User: The target is the cell shape determination protein CcmA, from the Patescibacteria group: MFKKDGKFENFNEAETIIGESVLVKGNFESNGNIIINGSLEGEIKTKGSVLVGEKSKINANISAEEMMVKGQINGNLLILGYLAIGETAKILGDIECSQISIEKGAEINGKVFISGLKNKGEKSIEKKQKEEINNFENPII

The starting design is a 66-residue minibinder: GTYISVKAKNKKGEILAEKEYESKEELSKEKRSEILNELLKKVMKEADKSDEPYTTLVQVEDYDLN

Structure prediction before any mutation:
């Protein structure tokens, strides 16, 4: 059971909650948020967020918009946006997402693929442009 | 081009370890994954020398030089 302090704001809006003593087999497709505190085998696909609780054991590939992992997962993760991996998480499989954070203690055995954000040279060109502008402001000639 | 930044920060926001990589060419998904996973291993190994909690953050940017 999650604490009410707001660490996971969509807790009150979860469409599906799988309790700790539950084992589910199947392919699940949803548009909503899913909280898994039990065991699951198969496949999970949602347009919403997935939260995997600390005691969960999942043998599944998971596709979601956002995800927080605190439990055990054996399978590949395809997260369109943000993936948070908590200190108790144990993941065996490959991960693809746009942004990732990993707490100390988490175990990941697999490759991490990051899609990244597209920019038109903002970071490197910004530094060069500032240096050029300063030099240009005080031409000796 | 491709810029990759991996930083391990403690609860106070202090950087315990960090590594960056930049290529003038835009990297394929597979190549950036290879580099990212190497950076992650190095950063977390260094940050683990500290006896404190931390979170490792990854940022990847693709940018156009033309």

Where does it sit?

Advisor: The binder's third strand pairs with the backbone of target I100, I102, L117 and N119. Its helix lies across target V112, F113 and I114, with a salt bridge from binder K29 to target E96. All structures and binding outcomes here are computed, not measured.

User: Classify the effect on binding of D to Y at position 48, D to K at 51 and L to F at 57.

Advisor: Greatly decreased, in the prediction. Binder Y48, in the helix, leans on target K104, which the aspartate only grazes. Loop position 51 stays marginal, and F57 keeps the strand's contact with target S101. The binder shifts and its D64 gains a salt bridge to target K118, so the contacts don't explain the decline.

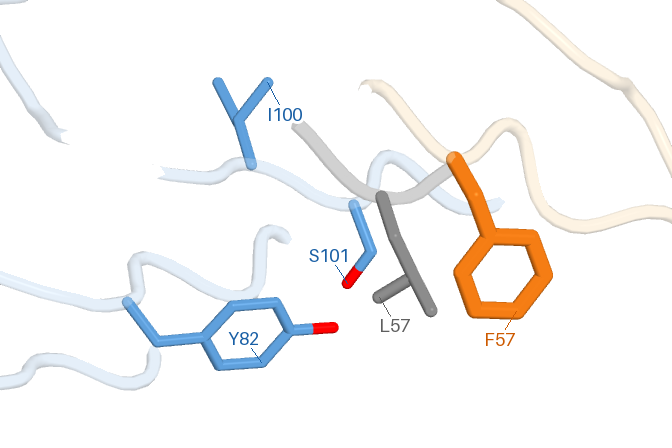
L to F at position 57 near target Y82, I100 and S101, with the old side chain gray, the new one orange and target residues blue. The close-ups each come from a single predicted structure, whose polar contacts are dashed; the text goes by what most predictions agree on, which may be fewer bonds.

User: What do Y to W at position 54, D to V at 62 and Y to F at 63 do to affinity?

Advisor: They lower predicted affinity sharply. Binder W54 keeps the loop's backbone bond to target K104 and also reaches E103, while binder F63 rests against target N119. Position 62 loses its backbone bond to that asparagine, which may loosen the strand's end, though no change is isolated.

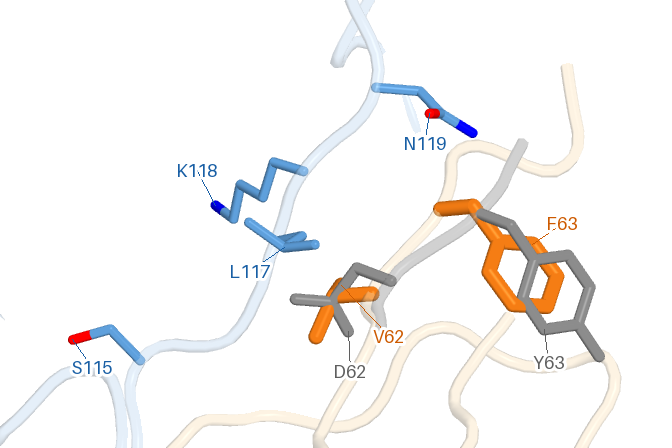
D to V at position 62 and Y to F at 63 near target L117 and N119, with the old binder laid onto the new pose.

User: What would you anticipate from E to D at position 26, E to W at 52 and Y to Q at 54?

Advisor: A large predicted decline, with no reliable placement of the binder. In the parent sequence, E26 forms a salt bridge with target K118, while binder E52 and Y54 hold target K104. A shorter acid and a lost aromatic ring could weaken these loop contacts.

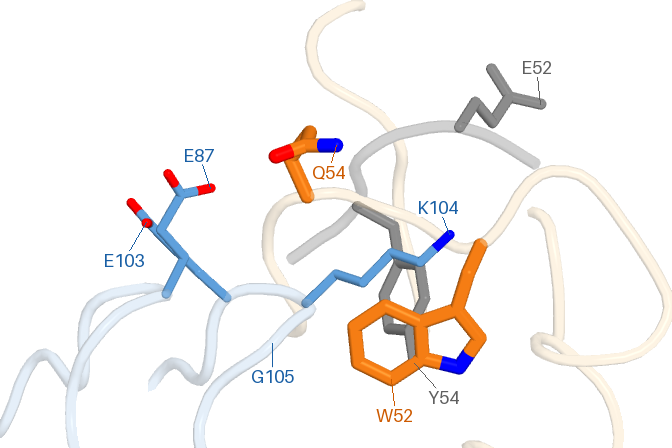
Y to Q at position 54 and E to W at 52 near target E103 and K104, with the variant laid onto the earlier pose.

User: Are E to S at position 22, E to N at 61 and D to N at 62 harmful or helpful?

Advisor: Harmful, the prediction suggests. Position 22 has no lasting contact either way. Positions 61 and 62 trade their bonds with target L117 and N119 for ones with Q129 and S115, and binder R32 loses its bond to target S115. Disrupted strand pairing is a plausible cause.

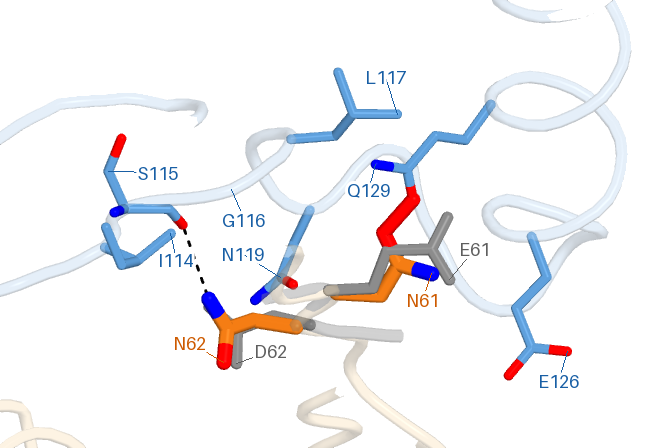
D to N at position 62 and E to N at 61 near target S115, N119 and Q129, with the old binder laid onto the new pose.

User: Any binding benefit from Y to W at position 54, V to I at 60 and D to Q at 64?

Advisor: None; the variant is a major predicted liability, and its pose is uncertain. The parent's V60 fits against target I114 and G116, where isoleucine might crowd the backbone pairing. The larger ring beside target K104, or the lost charge at peripheral position 64, could also matter.

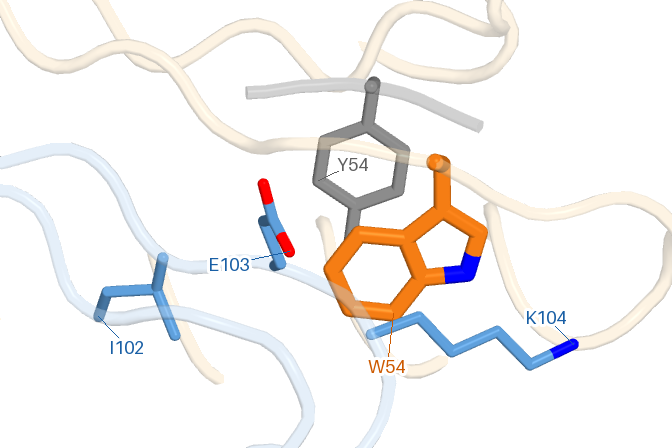
Y to W at position 54 near target I102, E103 and K104.

User: How would you classify D to E at position 51, T to N at 55 and L to Y at 57?

Advisor: Predicted binding is much decreased, and no dependable pose emerges. Positions 51 and 55 only skim the target in the parent, while binder L57 meets target S101. Asparagine generally suits strands less than threonine, and an aromatic at 57 may fit poorly.

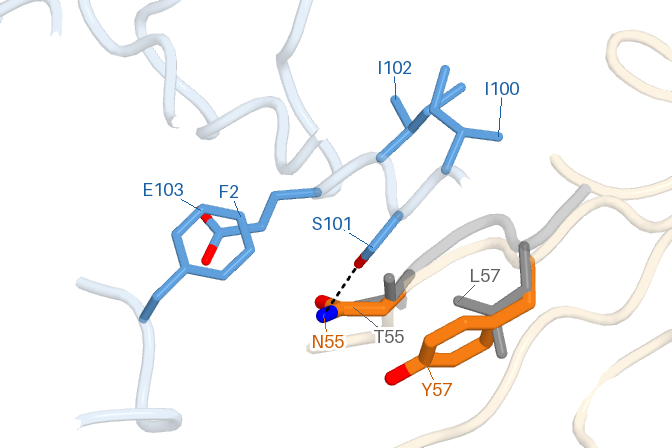
T to N at position 55 and L to Y at 57 near target I100, S101 and I102.

User: What happens to affinity with L to E at position 40, Y to L at 54 and D to V at 62?

Advisor: It is expected to fall steeply, and the binder cannot be placed with confidence. The parent's L40 lies against target V112, a hydrophobic setting likely to disfavor a charge. The other changes alter residues bonded to target K104, L117 and N119, so the cause may be shared.

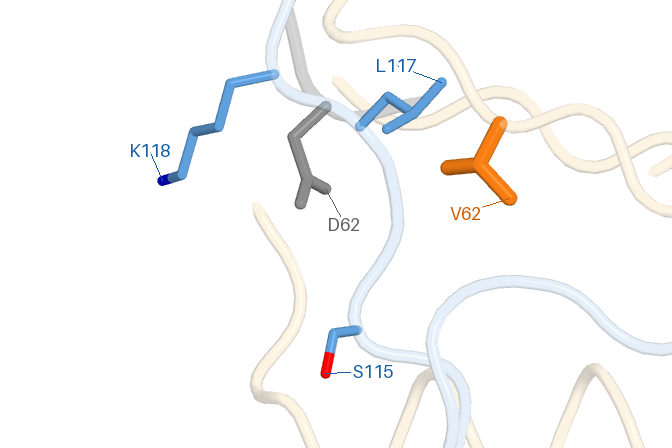
D to V at position 62 near target S115, L117 and K118, with the variant laid onto the earlier pose.

User: If you tried E to F at position 22 alone, what would you expect?

Advisor: Essentially no change in predicted binding. The glutamate, on the second strand, has no steady partner, whereas the ring reaches target I133. Binder Y63 also meets target I125 as the pose moves. These hydrophobic contacts seem to add little, and the starting design remains the parent sequence.

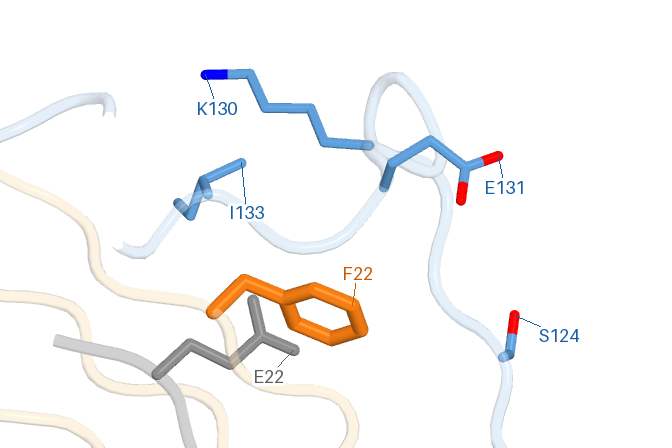
E to F at position 22 near target K130, E131 and I133.

User: Is it harmful or helpful to change N to S at position 37, E to R at 61 and D to L at 64?

Advisor: Very harmful, as modelled. Binder N37 gives up target K111 and V112, binder E61 gives up target N119, and none of the new residues finds a steady partner. The pose moves and binder V60 loses its backbone bond to target L117, suggesting that both helix and strand loosen.

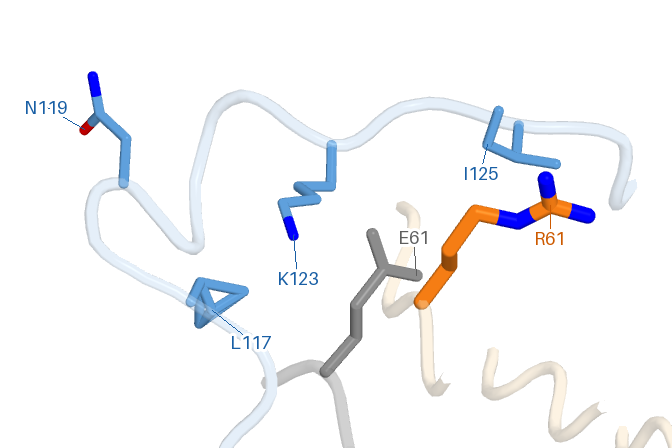
E to R at position 61 near target L117, N119, K123 and I125.

User: Any benefit from L to I at position 36, E to Y at 52 and Y to E at 63?

Advisor: No predicted benefit, no harm. Helix position 36 keeps target I114 but loses V112, position 52 drops its bond to target K104, and position 63 loses only faint contacts. Binder L40 gains target I102, perhaps compensating. The parent sequence stays.

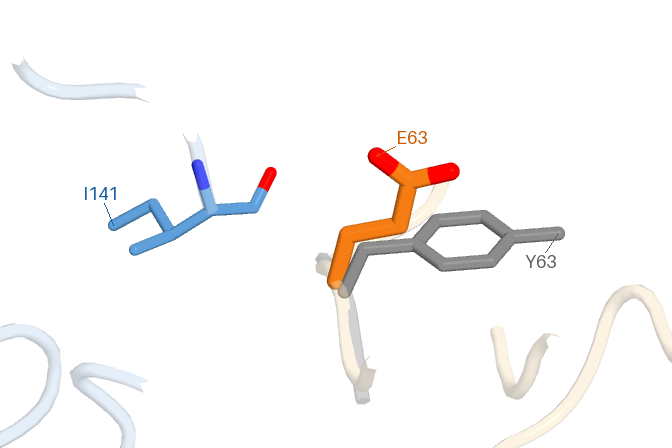
Y to E at position 63 with target I141, the old binder laid onto the new pose.

User: Classify the effect of N to S at position 37 alone.

Advisor: Increased predicted binding, so this variant becomes the parent sequence. Asparagine touches target K111 and bonds to the backbone of V112; serine holds neither. The binder resettles, moving its L40 from target V112 to I102, which may be a better fit. The earlier decline with S37 therefore probably involves the accompanying changes.

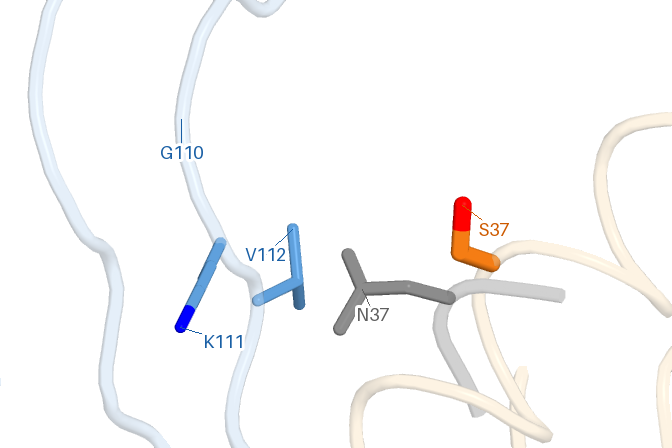
N to S at position 37 near target G110, K111 and V112.

User: What do E to F at position 22, L to V at 36 and D to V at 62 do to affinity?

Advisor: Nothing meaningful; predicted affinity holds steady and the parent stays. Binder F22 reaches target E132, and binder V36 keeps target I114 but not V112. Position 62 goes from glancing contact to backbone bonds with target L117 and N119, so valine there can support strand pairing.

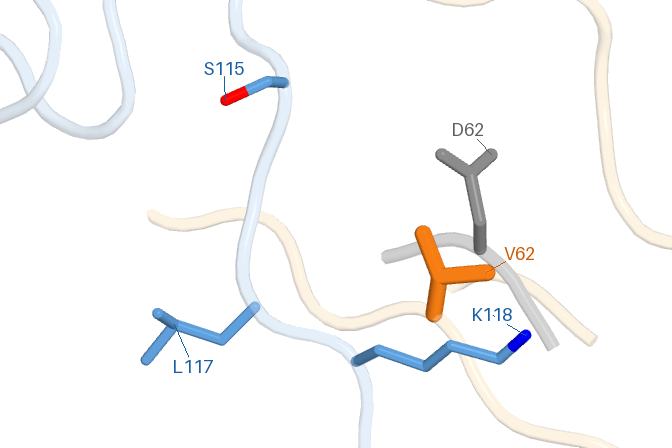
D to V at position 62 near target S115, L117 and K118.

User: What would you anticipate from K to R at position 29, L to V at 36 and S to I at 37?

Advisor: A predicted improvement, and all three helix changes carry forward. Arginine preserves lysine's salt bridge to target E96 and its contact with F113. Binder V36 retains target I114, while binder I37 brushes target V112. Branched hydrophobic residues may suit this nonpolar patch, but no single change can take the credit.

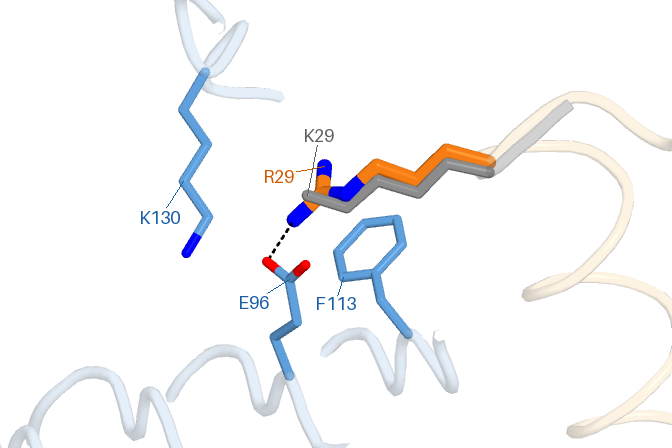
K to R at position 29 near target E96 and F113, with the old binder laid onto the new pose.

User: Is E to S at position 20 harmful or helpful?

Advisor: Neither, by the prediction. The pose moves, but this second-strand position has no lasting target contact with either side chain. The change is not kept.

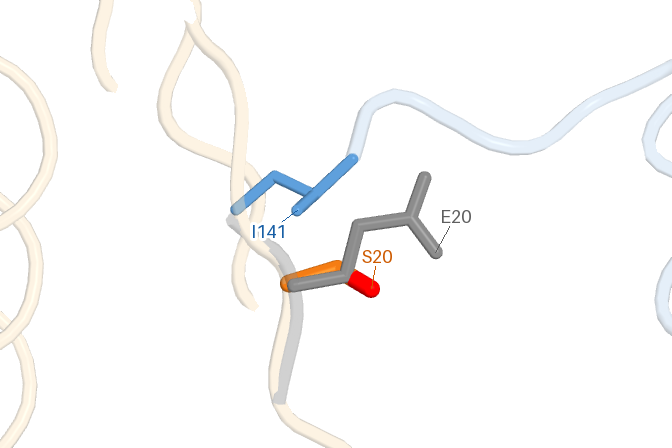
E to S at position 20 with target I141, the old binder laid onto the new pose.

User: Any binding benefit from V to F at position 60?

Advisor: None. It's a predicted liability. Phenylalanine still touches target I114 and G116 and adds S115, but the backbone bond to target L117 disappears, as does binder R32's bond to target S115. The ring probably wedges apart backbones that valine lets pair.

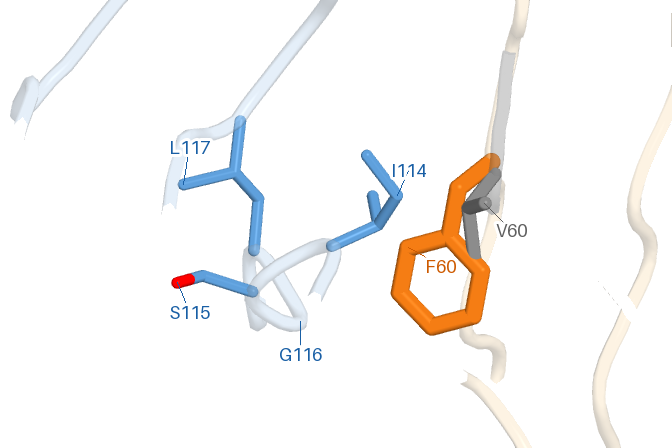
V to F at position 60 near target I114, G116 and L117, with the old binder laid onto the new pose.

User: Classify R to W at position 29, K to F at 41 and D to E at 48.

Advisor: Strongly decreased predicted binding, without a trustworthy pose. Tryptophan cannot replace arginine's salt bridge to target E96. That is a likely cause, since helix positions 41 and 48 have little or no target contact in the parent, though it is not isolated.

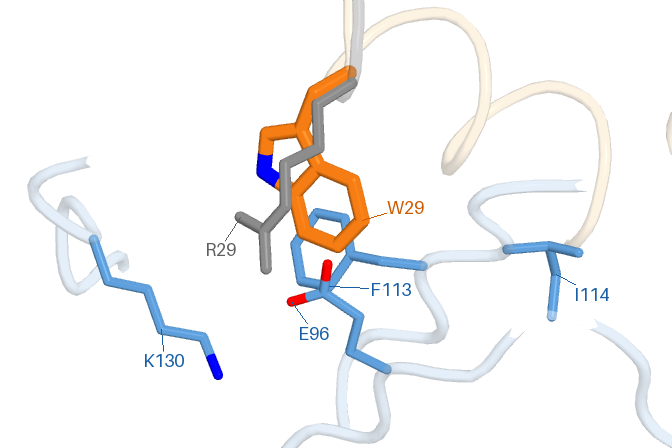
R to W at position 29 near target E96 and F113, with the variant laid onto the earlier pose.

User: How does affinity respond to D to A at position 48, E to I at 52 and E to L at 61?

Advisor: Computed affinity drops a long way. Binder L61 trades a light touch on target L117 for packing against I125, and position 48 loses its faint contact with target K104. The contacts explain little, although removing three acids may weaken attraction to this lysine-rich site.

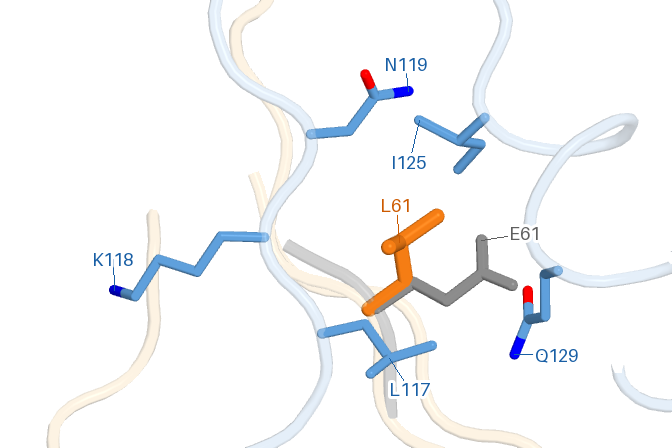
E to L at position 61 near target L117, N119 and I125, with the old binder laid onto the new pose.

User: If you tried I to S at position 37, E to K at 38 and T to I at 56, what would follow?

Advisor: A predicted decline. Position 56 keeps its backbone bond to target I102, and position 38 stays out of contact. Serine gives up the light touch on target V112, and binder V36 loses target I114. Weaker helix packing may outweigh new contacts with target S124 and I125.

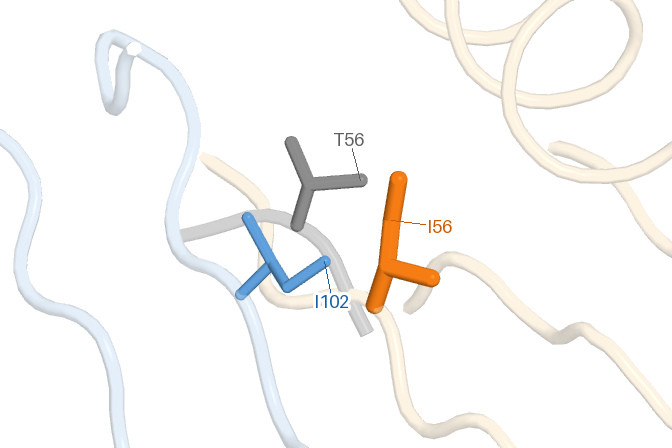
T to I at position 56 near target I102.

User: Are R to N at position 32, E to R at 38 and M to R at 44 harmful or helpful?

Advisor: Helpful, according to the prediction, and all are kept. Binder N32 retains the bond to target I114's backbone, loses S115 and rests on F113. Binder R44 exchanges methionine's packing against target I102 for hydrogen bonds to the backbone of E103 and A106, a role suited to a long donor. Position 38 still has no steady partner, while binder E22 gains a salt bridge to target K127. The new polar contacts may explain the gain, but their shares are unknown.

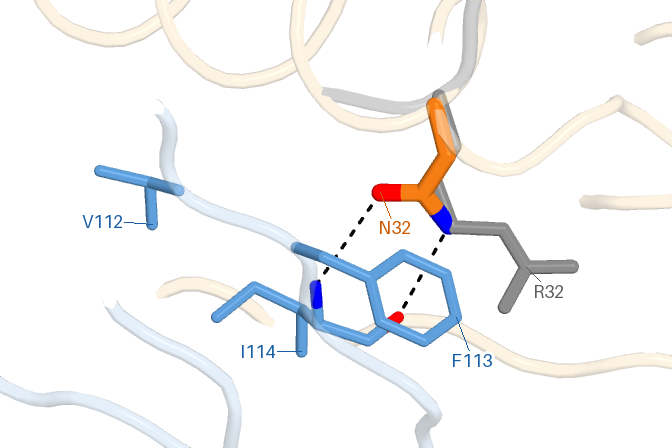
R to N at position 32 near target V112, F113 and I114, with the old binder laid onto the new pose.

User: Which design is best overall?

Advisor: That variant, predicted to bind far better than the start and with a confidently modelled interface. It carries R29, N32, V36, I37, R38 and R44: GTYISVKAKNKKGEILAEKEYESKEELSREKNSEIVIRLLKKVRKEADKSDEPYTTLVQVEDYDLN

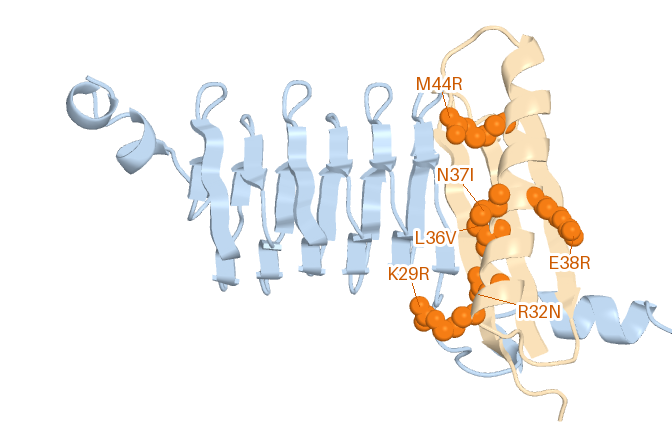
The final complex, with the target pale blue, the binder pale orange and side chains that differ from the start as orange spheres.

User: What does this target want from a binder?

Advisor: The predictions favor backbone pairing from binder positions 54, 56, 58, 60 and 62 to target K104, I102, I100, L117 and N119, with a compact valine at 60. On the helix, they favor a positive residue at 29 for target E96, aliphatic residues at 36, 37 and 40 for target V112, I114 and I102, and hydrogen-bond donors at 32 and 44 for exposed target backbone. At 37, even serine is preferred to asparagine.

They disfavor a bulky ring at 60. Less certainly, because these changes come in groups, they disfavor a charge at 40, aromatics at 29 or 57, and replacing binder Y54 or E61. Extra hydrophobic contact from position 22 brings no predicted gain.